The starting design was a helical minibinder of 94 residues, set by its second and third helices against an SCP2 domain-containing protein from Actinomycetes.

Target sequence: MTVGPLFPPERLAALRSGDLADVRAALAGLPRAELAAWLATSEGEAVLRTVFERMPERYTGGPMDGQQTARWVVEREPAETLAYDLVLTEDNCEVRRTGTSGEPTVTLTLDAVSFVEMASAAAQGMDLLLQGRLQIQGDVHLAVRMESLFGLAAPGEPG

Starting sequence: HSDEEFVERIMEELEKALKRLLEQFDTLNKGGEEHEEIIEFLEEQVEKKFRKIVRESEDPEEAIERIEEGYERVIELLENIYKEAEEEEEEEED

Here is the predicted structure of the unmutated complex.
């Protein structure tokens, strides 16, 4: 259940919906500290897990040499880090727990607020990188393609 | 006026760093189209974002600080690209 006016039922429904415009609107006006605290709860964790588990539904694919693994590491202090491996081919995406796959092609590390903002196209990955909110280890070429592979980024943002 | 000059200078330094990285790839026998493509992409995106910071900032000193921080993140990323290429060469030599 929500605490006061910050998480009314309609905001929670929007956060769970997967509709980019609704999720982006639900994030607007929500203080970052309150969102971070909520994402560290079991309820927030369930939303994060659902986002990962639905990534295959959003995968548009693209040219790719064989199988590539993108490890996403979502930090939620004081809660435990949530990590998933996205196993990608030219036309398929599978979600697996980290540690059940081999070495990843690339690892992307960011806080939970940044992840939700990126997954809803409320923030662009390049901005997060330049702000030090996103770290990339490994194959940077694959990392910069993540948003386009999942139809998240809109690079023609109004200037 | 001076913040636009600052962006031009930092983009010149970024270009120099990118050129050195490409030359290092040549010494590793990794001078591939893939590395050139990612480097050109990064330069284009970084310049776009830095000019946006200047255009939207009301405080030039804050804009410069944000750009310097972003530049440091890009340099760290370039170092990661080089390390990955170096590790791939070592694996192939085995």
């Amino acid at each position: 259940m929500t605490v006061g006016p910050l998480f009314p039922p309609e905001r929670l429904a929007a956060l769970r919906s997967g509709d980019l415009a609704d999720v982006r609107a639900a994030l607007a006006g929500l203080p970052r500290a309150e969102l971070a605290a909520w994402l560290a709860t079991s309820e927030g964790e369930a939303v994060l897990r659902t986002v990962f588990e639905r990534m295959p539904e959003r995968y548009t694919g693209g040219p790719m040499d064989g199988q590539q693994t993108a490890r996403w590491v979502v930090e939620r202090e004081p809660a435990e880090t949530l990590a998933y491996d996205l196993v990608l081919t030219e036309d398929n995406c599978e979600v697996r727990r980290t540690g059940t796959s081999g070495e990843p092609t690339v690892t992307l590390t960011l806080d939970a607020v940044s992840f939700v903002e990126m997954a809803s196209a409320a923030a662009q990955g390049m901005d997060l990188l330049l702000q030090g909110r996103l770290q990339i280890q490994g194959d940077v070429h694959l990392a910069v393609r993540m948003e386009s592979l999942f139809g998240l980024a809109a690079p023609g943002e109004p200037g | 006026h001076s913040d636009e000059e600052f962006v031009e200078r930092i983009m010149e330094e970024l270009e120099k760093a990118l050129k050195r990285l490409l030359e290092q790839f040549d010494t590793l026998n990794k001078g591939g189209e893939e590395h050139e493509e990612i480097i050109e992409f990064l330069e284009e995106q970084v310049e776009k974002k830095f000019r946006k910071i200047v255009r939207e900032s009301e405080d030039p000193e804050e804009a410069i600080e944000r750009i310097e921080e972003g530049y440091e993140r890009v340099i760290e990323l370039l170092e990661n690209i080089y390390k990955e290429a170096e590790e791939e060469e070592e694996e192939e030599e085995d």

From helix 2, binder Ile38 and Phe41 met the target surface around Val140, His141 and Val144, while Gln45, Lys49 and Phe50 lay over the target's Met126, Asp127 and Leu130. Helix 3 ran from target Leu129 to the loop at Gly138. All structures and outcomes here were computed, and none was measured. Each design was made from, and compared with, the best one so far, called the template.

## Design 1: Lys49Glu and Glu84His

Binder Lys49 formed a salt bridge with target Asp127 and a hydrogen bond with Gln124, while Glu84 touched target Gly138. Given Lys49Glu and Glu84His, predicted binding dropped. His84 reached target Asp139, but Glu49 put a negative charge beside Asp127, a plausible source of repulsion.

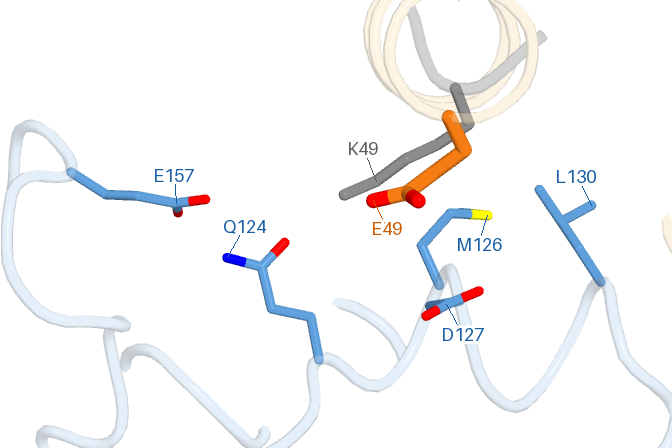
Lys49Glu is shown with the old side chain in gray, the new in orange, and target residues including Gln124 and Asp127 in blue. Dashes in these pictures mark polar contacts in a single prediction; some don't hold up in repeat predictions, and the text doesn't count them.

## Design 2: Arg73Leu and Asn80Thr

Binder Arg73 lay against target Leu129, Leu130 and Gly132, and Asn80 hydrogen-bonded to the target backbone at Gly138. With Arg73Leu and Asn80Thr, binding was likely to be far poorer. No reliable placement of the binder emerged, so contacts could not explain the loss.

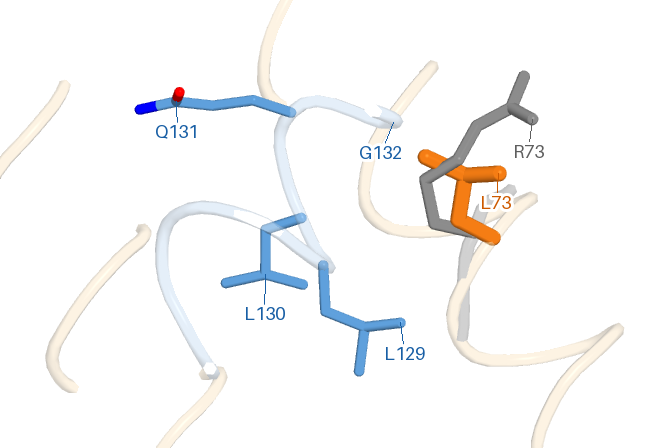
Arg73Leu is shown beside target Leu129, Leu130 and Gly132.

## Design 3: Asn80Leu and Glu84Asn

Asn80Leu and Glu84Asn replaced both binder residues that met target Gly138. The predicted affinity exceeded that of the template, and both were carried forward. Leu80 settled against target Ile136, Gln137 and Val140, while Asn84 took over the hydrogen bond to the Gly138 backbone. Together they probably added nonpolar contact while preserving a polar anchor, one helical turn along.

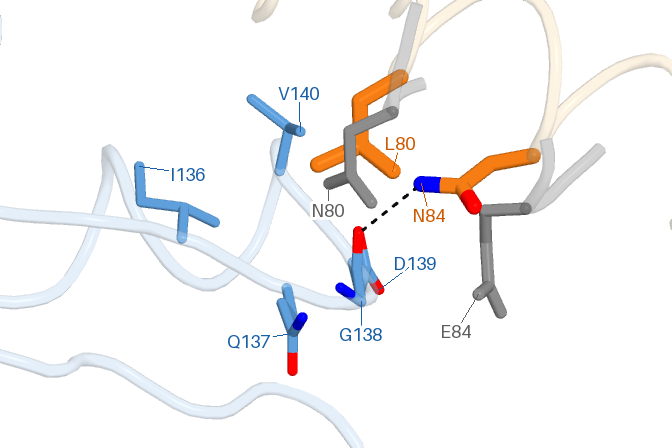
Asn80Leu and Glu84Asn are shown with target Ile136 through Val140.

## Design 4: Leu77Lys

Binder Leu77 rested on target Val140. The Leu77Lys variant was predicted to bind far worse, and its position on the target became uncertain. Lysine presumably fared badly because a charge is costly to bury against a nonpolar surface.

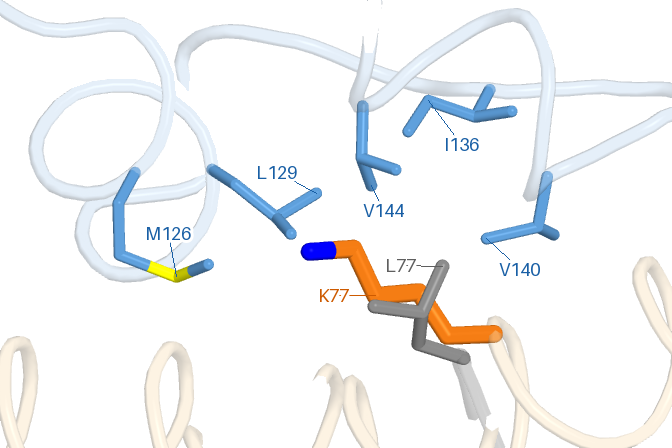
Leu77Lys, laid onto the template's pose, is shown near target Leu129, Ile136 and Val140.

## Design 5: Ile38Asn and Lys49Trp

Binder Ile38 contacted target Val140, His141 and Val144, and Lys49 paired with target Asp127. Introducing Ile38Asn and Lys49Trp was expected to lower binding greatly. The complex could not be modelled with confidence. A polar amide on a nonpolar patch, the bulk of tryptophan, or both may have been responsible.

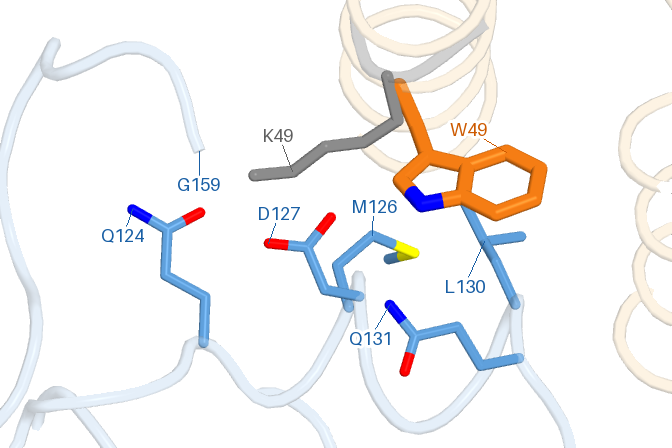
Lys49Trp, laid onto the template's pose, is shown near target Met126, Asp127 and Leu130.

## Design 6: Ile81Leu

Binder Ile81 touched target Val140. Given Ile81Leu, predicted binding rose, and this design became the template. Leu81 kept the same partner, while binder Lys52 lost a contact with target Gly159. The contacts did not explain the gain, though leucine may have fitted more comfortably and generally suits helices better.

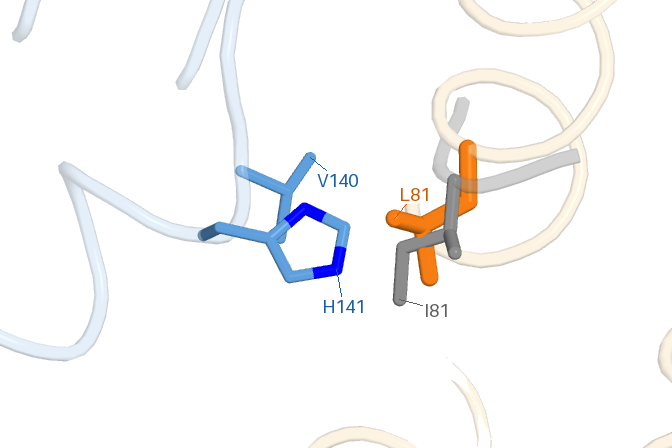
Ile81Leu is shown beside target Val140 and His141.

## Design 7: Ile38Val and Leu80Arg

Binder Ile38 lay on target Val140 and His141, and Leu80 covered target Ile136, Gln137 and Val140. With Ile38Val and Leu80Arg, binding was likely to be much poorer. Val38 met His141 and Val144 but missed Val140, and Arg80 only grazed Ile136 and Gln137. Thinner packing around Val140 was the probable cost.

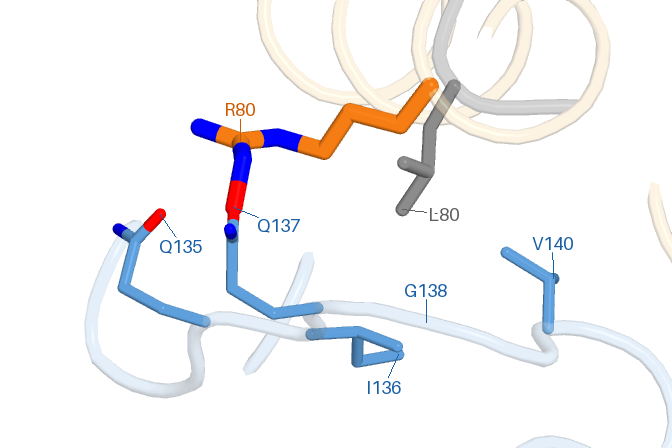
Leu80Arg is shown with target Ile136, Gln137 and Val140.

## Design 8: Lys49Val and Leu81Val

Lys49Val replaced the binder's link to target Gln124 and Asp127, and Leu81Val shortened a side chain touching target Val140. The variant was predicted to bind worse. Both valines still touched the target, and binder Lys52 took up the salt bridge to Asp127, but helix 3 lost contacts with target Leu129 and Ile136. Valine's modest tendency to form helices may have contributed.

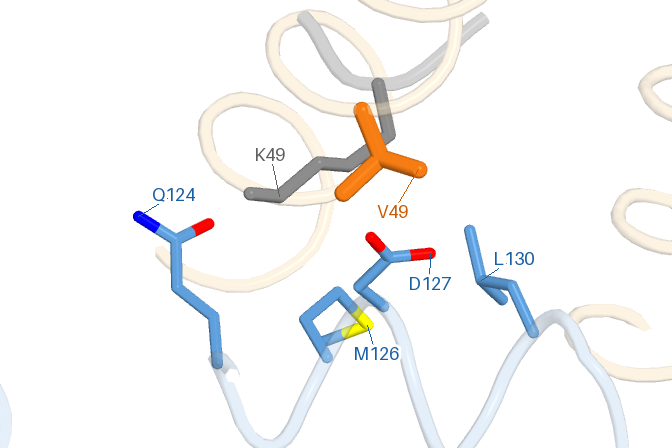
Lys49Val is shown near target Met126, Asp127 and Leu130.

## Design 9: Phe41Val and Leu81Asn

Binder Phe41 and Leu81 rested on target Val144 and Val140, respectively. Introducing Phe41Val and Leu81Asn sharply lowered predicted binding. Val41 scarcely reached Val144, and several other packing contacts disappeared. Asn81 gained hydrogen bonds to the target backbone at Ile136 and Gly138, which apparently could not repay the lost nonpolar contact.

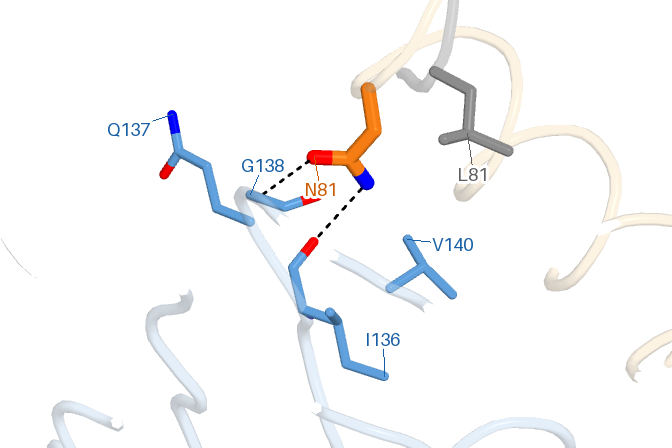
Leu81Asn is shown near target Ile136, Gly138 and Val140, with the template laid onto the new pose.

## Design 10: Leu77Met and Leu80Glu

Leu77Met and Leu80Glu changed two binder leucines that shared target Ile136 and Val140. The computed affinity trailed that of the template by a wide margin. Met77 touched target Leu129 and Val140, while Glu80 traded its packing for a hydrogen bond to the target backbone at Gly138. Again, a polar bond seemed a poor exchange for hydrophobic cover.

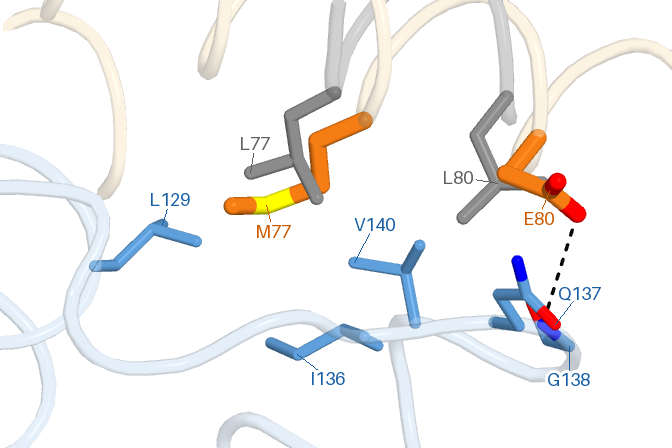
Leu77Met and Leu80Glu are shown with target Leu129, Ile136, Gly138 and Val140.

## Design 11: His1Ser and Lys49Gly

Binder His1 had no lasting contact with the target, whereas Lys49 engaged target Gln124, Met126, Asp127 and Leu130. Given His1Ser and Lys49Gly, predicted binding rose, and both entered the template. Ser1 remained free, and Gly49 only brushed the target. However, binder Val46 now reached Met126, Lys52 paired with Asp127, and Arg73 hydrogen-bonded to the Leu130 backbone, although helix 3 gave up some packing. Removing the long side chain may have let its neighbours settle differently, but neither substitution was tested alone.

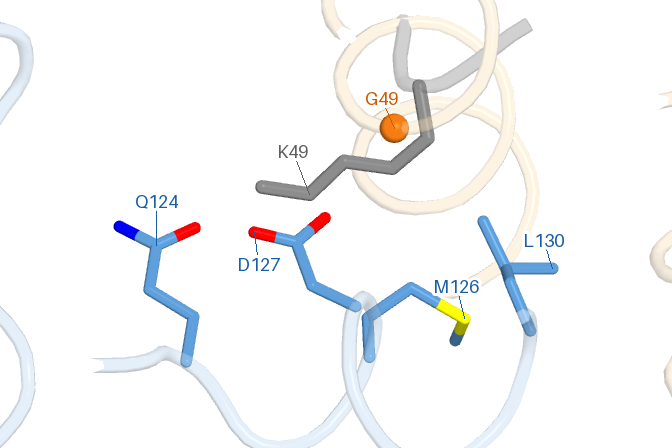
Lys49Gly is shown beside target Gln124, Met126, Asp127 and Leu130.

## Design 12: Val74Ala and Leu80Tyr

Binder Val74 grazed target Leu129 and Leu130, and Leu80 lay on target Ile136 and Val140. With Val74Ala and Leu80Tyr, binding was likely to be far poorer. No dependable arrangement emerged. Tyrosine may have been too large, or alanine may have left the helix less well supported.

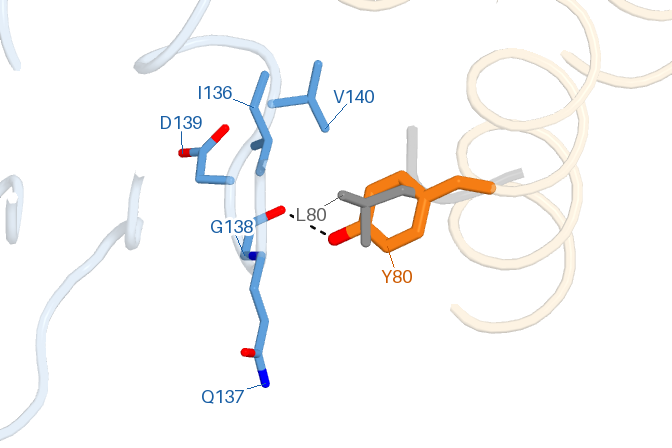
Leu80Tyr is shown with target Ile136 through Val140.

## Design 13: Leu81Tyr and Asn84Arg

Binder Leu81 touched target Val140, and Asn84 by now hydrogen-bonded to the target backbone at both Gly138 and Val140. The predicted affinity conferred by Leu81Tyr and Asn84Arg fell short of the template's. Tyr81 still met Val140, but Arg84 merely leaned on Gly138, suggesting that the lost hydrogen bonds mattered.

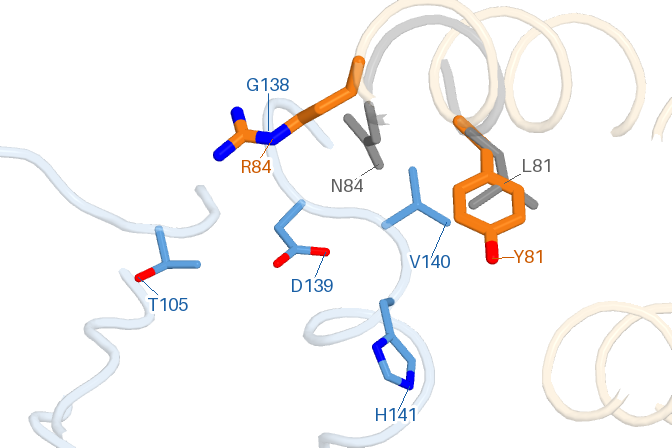
Leu81Tyr and Asn84Arg are shown near target Gly138, Asp139 and Val140.

## Design 14: Arg73Pro

Binder Arg73 lay along target Leu129, Gln131 and Gly132 and hydrogen-bonded to the Leu130 backbone. The Arg73Pro variant was predicted to bind far worse and could not be placed reliably. Proline lacks arginine's reach and hydrogen-bond donors, and it probably also disturbed helix 3.

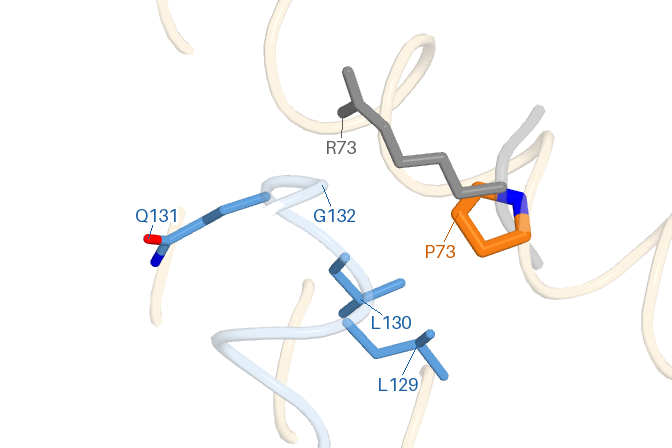
Arg73Pro is shown beside target Leu129 through Gly132.

## Design 15: Arg73Thr and Leu77Phe

Binder Arg73 and Leu77 both touched target Leu129, with Leu77 also reaching target Val140. Introducing Arg73Thr and Leu77Phe was expected to lower binding steeply. The modelled complex was too uncertain to show why, though threonine may have been too short or phenylalanine too bulky.

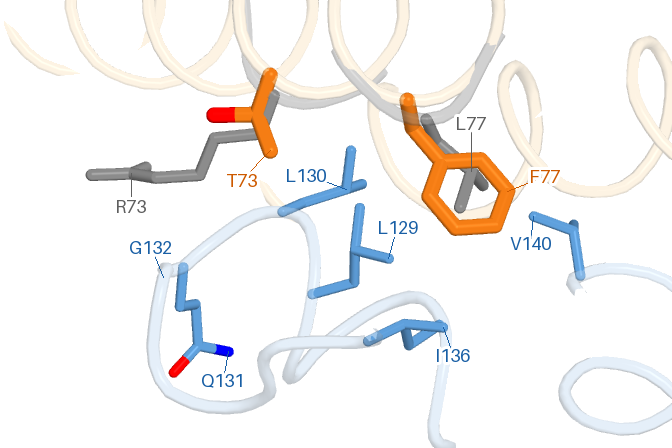
Arg73Thr and Leu77Phe, laid onto the template's pose, are shown near target Leu129, Leu130 and Val140.

## Design 16: Lys48Ser

Binder Lys48 only skimmed target Gln124 and Gly156. Given Lys48Ser, predicted binding stayed about level, and the template was retained. Ser48 made no steady contact, as befitted an apparently peripheral position.

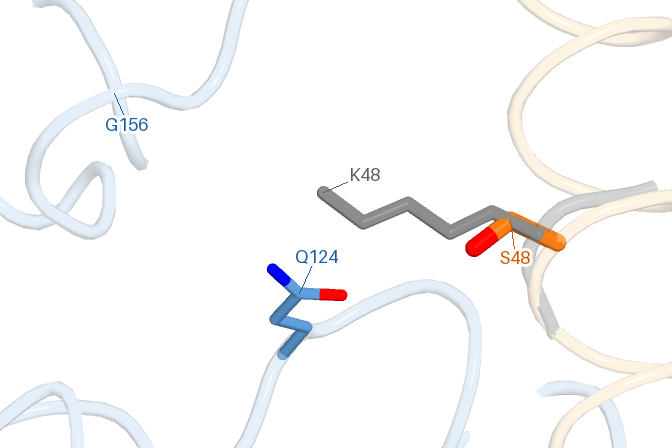
Lys48Ser is shown with target Gln124 and Gly156.

## Design 17: Phe50Tyr and Leu81Phe

Binder Phe50 and Leu81 sat against target Leu130 and Val140, respectively. With Phe50Tyr and Leu81Phe, binding was likely to be much poorer. The binder found no convincing position, perhaps because the added hydroxyl or the new ring crowded a close nonpolar contact.

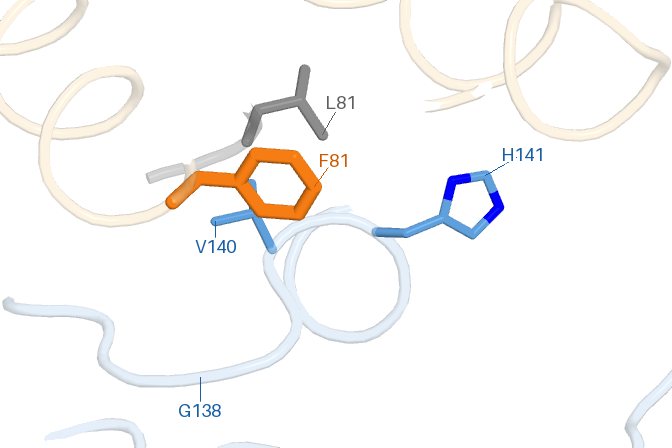
Leu81Phe is shown near target Gly138, Val140 and His141.

## Design 18: Ile38Val and Asn84Gln

Binder Ile38 spanned target Val140, His141 and Val144, and Asn84 held the target backbone at Gly138 and Val140. The modelled affinity conferred by Ile38Val and Asn84Gln trailed that of the template. Val38 again missed Val140, and the longer Gln84 hydrogen-bonded to target Asp139 instead. A single carbon at either position may have spoiled the fit.

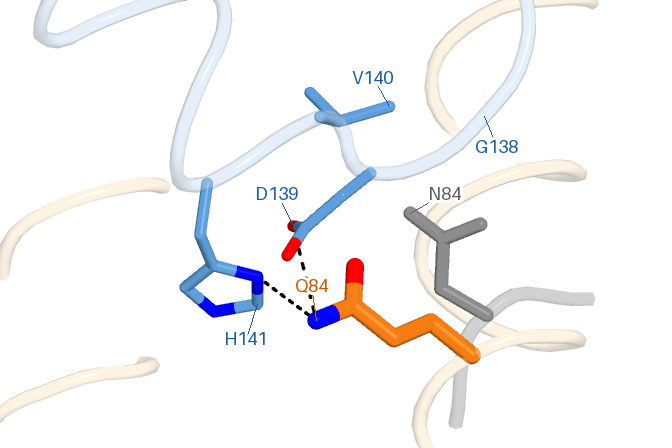
Asn84Gln is shown beside target Gly138, Asp139 and Val140.

## What the target wanted

The best was design 11, which carried His1Ser, Lys49Gly, Asn80Leu, Ile81Leu and Glu84Asn. Its interface was confidently modelled, and its predicted binding far surpassed that of the starting design.

Final sequence: SSDEEFVERIMEELEKALKRLLEQFDTLNKGGEEHEEIIEFLEEQVEKGFRKIVRESEDPEEAIERIEEGYERVIELLELLYKNAEEEEEEEED

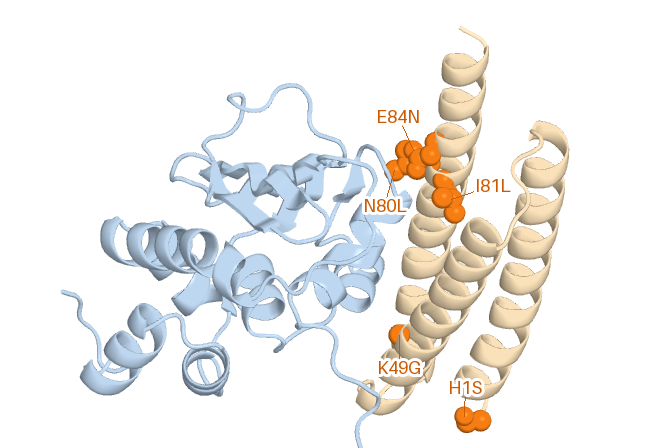
The final complex is shown with the target in pale blue, the binder in pale orange, and side chains that differ from the start as orange spheres.

The predictions favored aliphatic side chains around target Val140, supplied by binder Ile38, Leu77, Leu80 and Leu81, with Phe41 and Phe50 covering target Val144 and Leu130. On either side of the helix 3 leucines, they favored polar anchors of suitable length, Arg73 and Asn84, both bonded to the target backbone. Near target Met126 and Asp127, the preferred arrangement had glycine at binder position 49, with Val46 providing packing and Lys52 the positive charge.

The predictions disfavored lysine at position 77 and proline at 73. Paired substitutions, where blame was less certain, also argued against an acid facing target Asp127, against lengthening binder Asn84, and against polar, shorter or aromatic replacements in the aliphatic cluster, even when they brought new hydrogen bonds.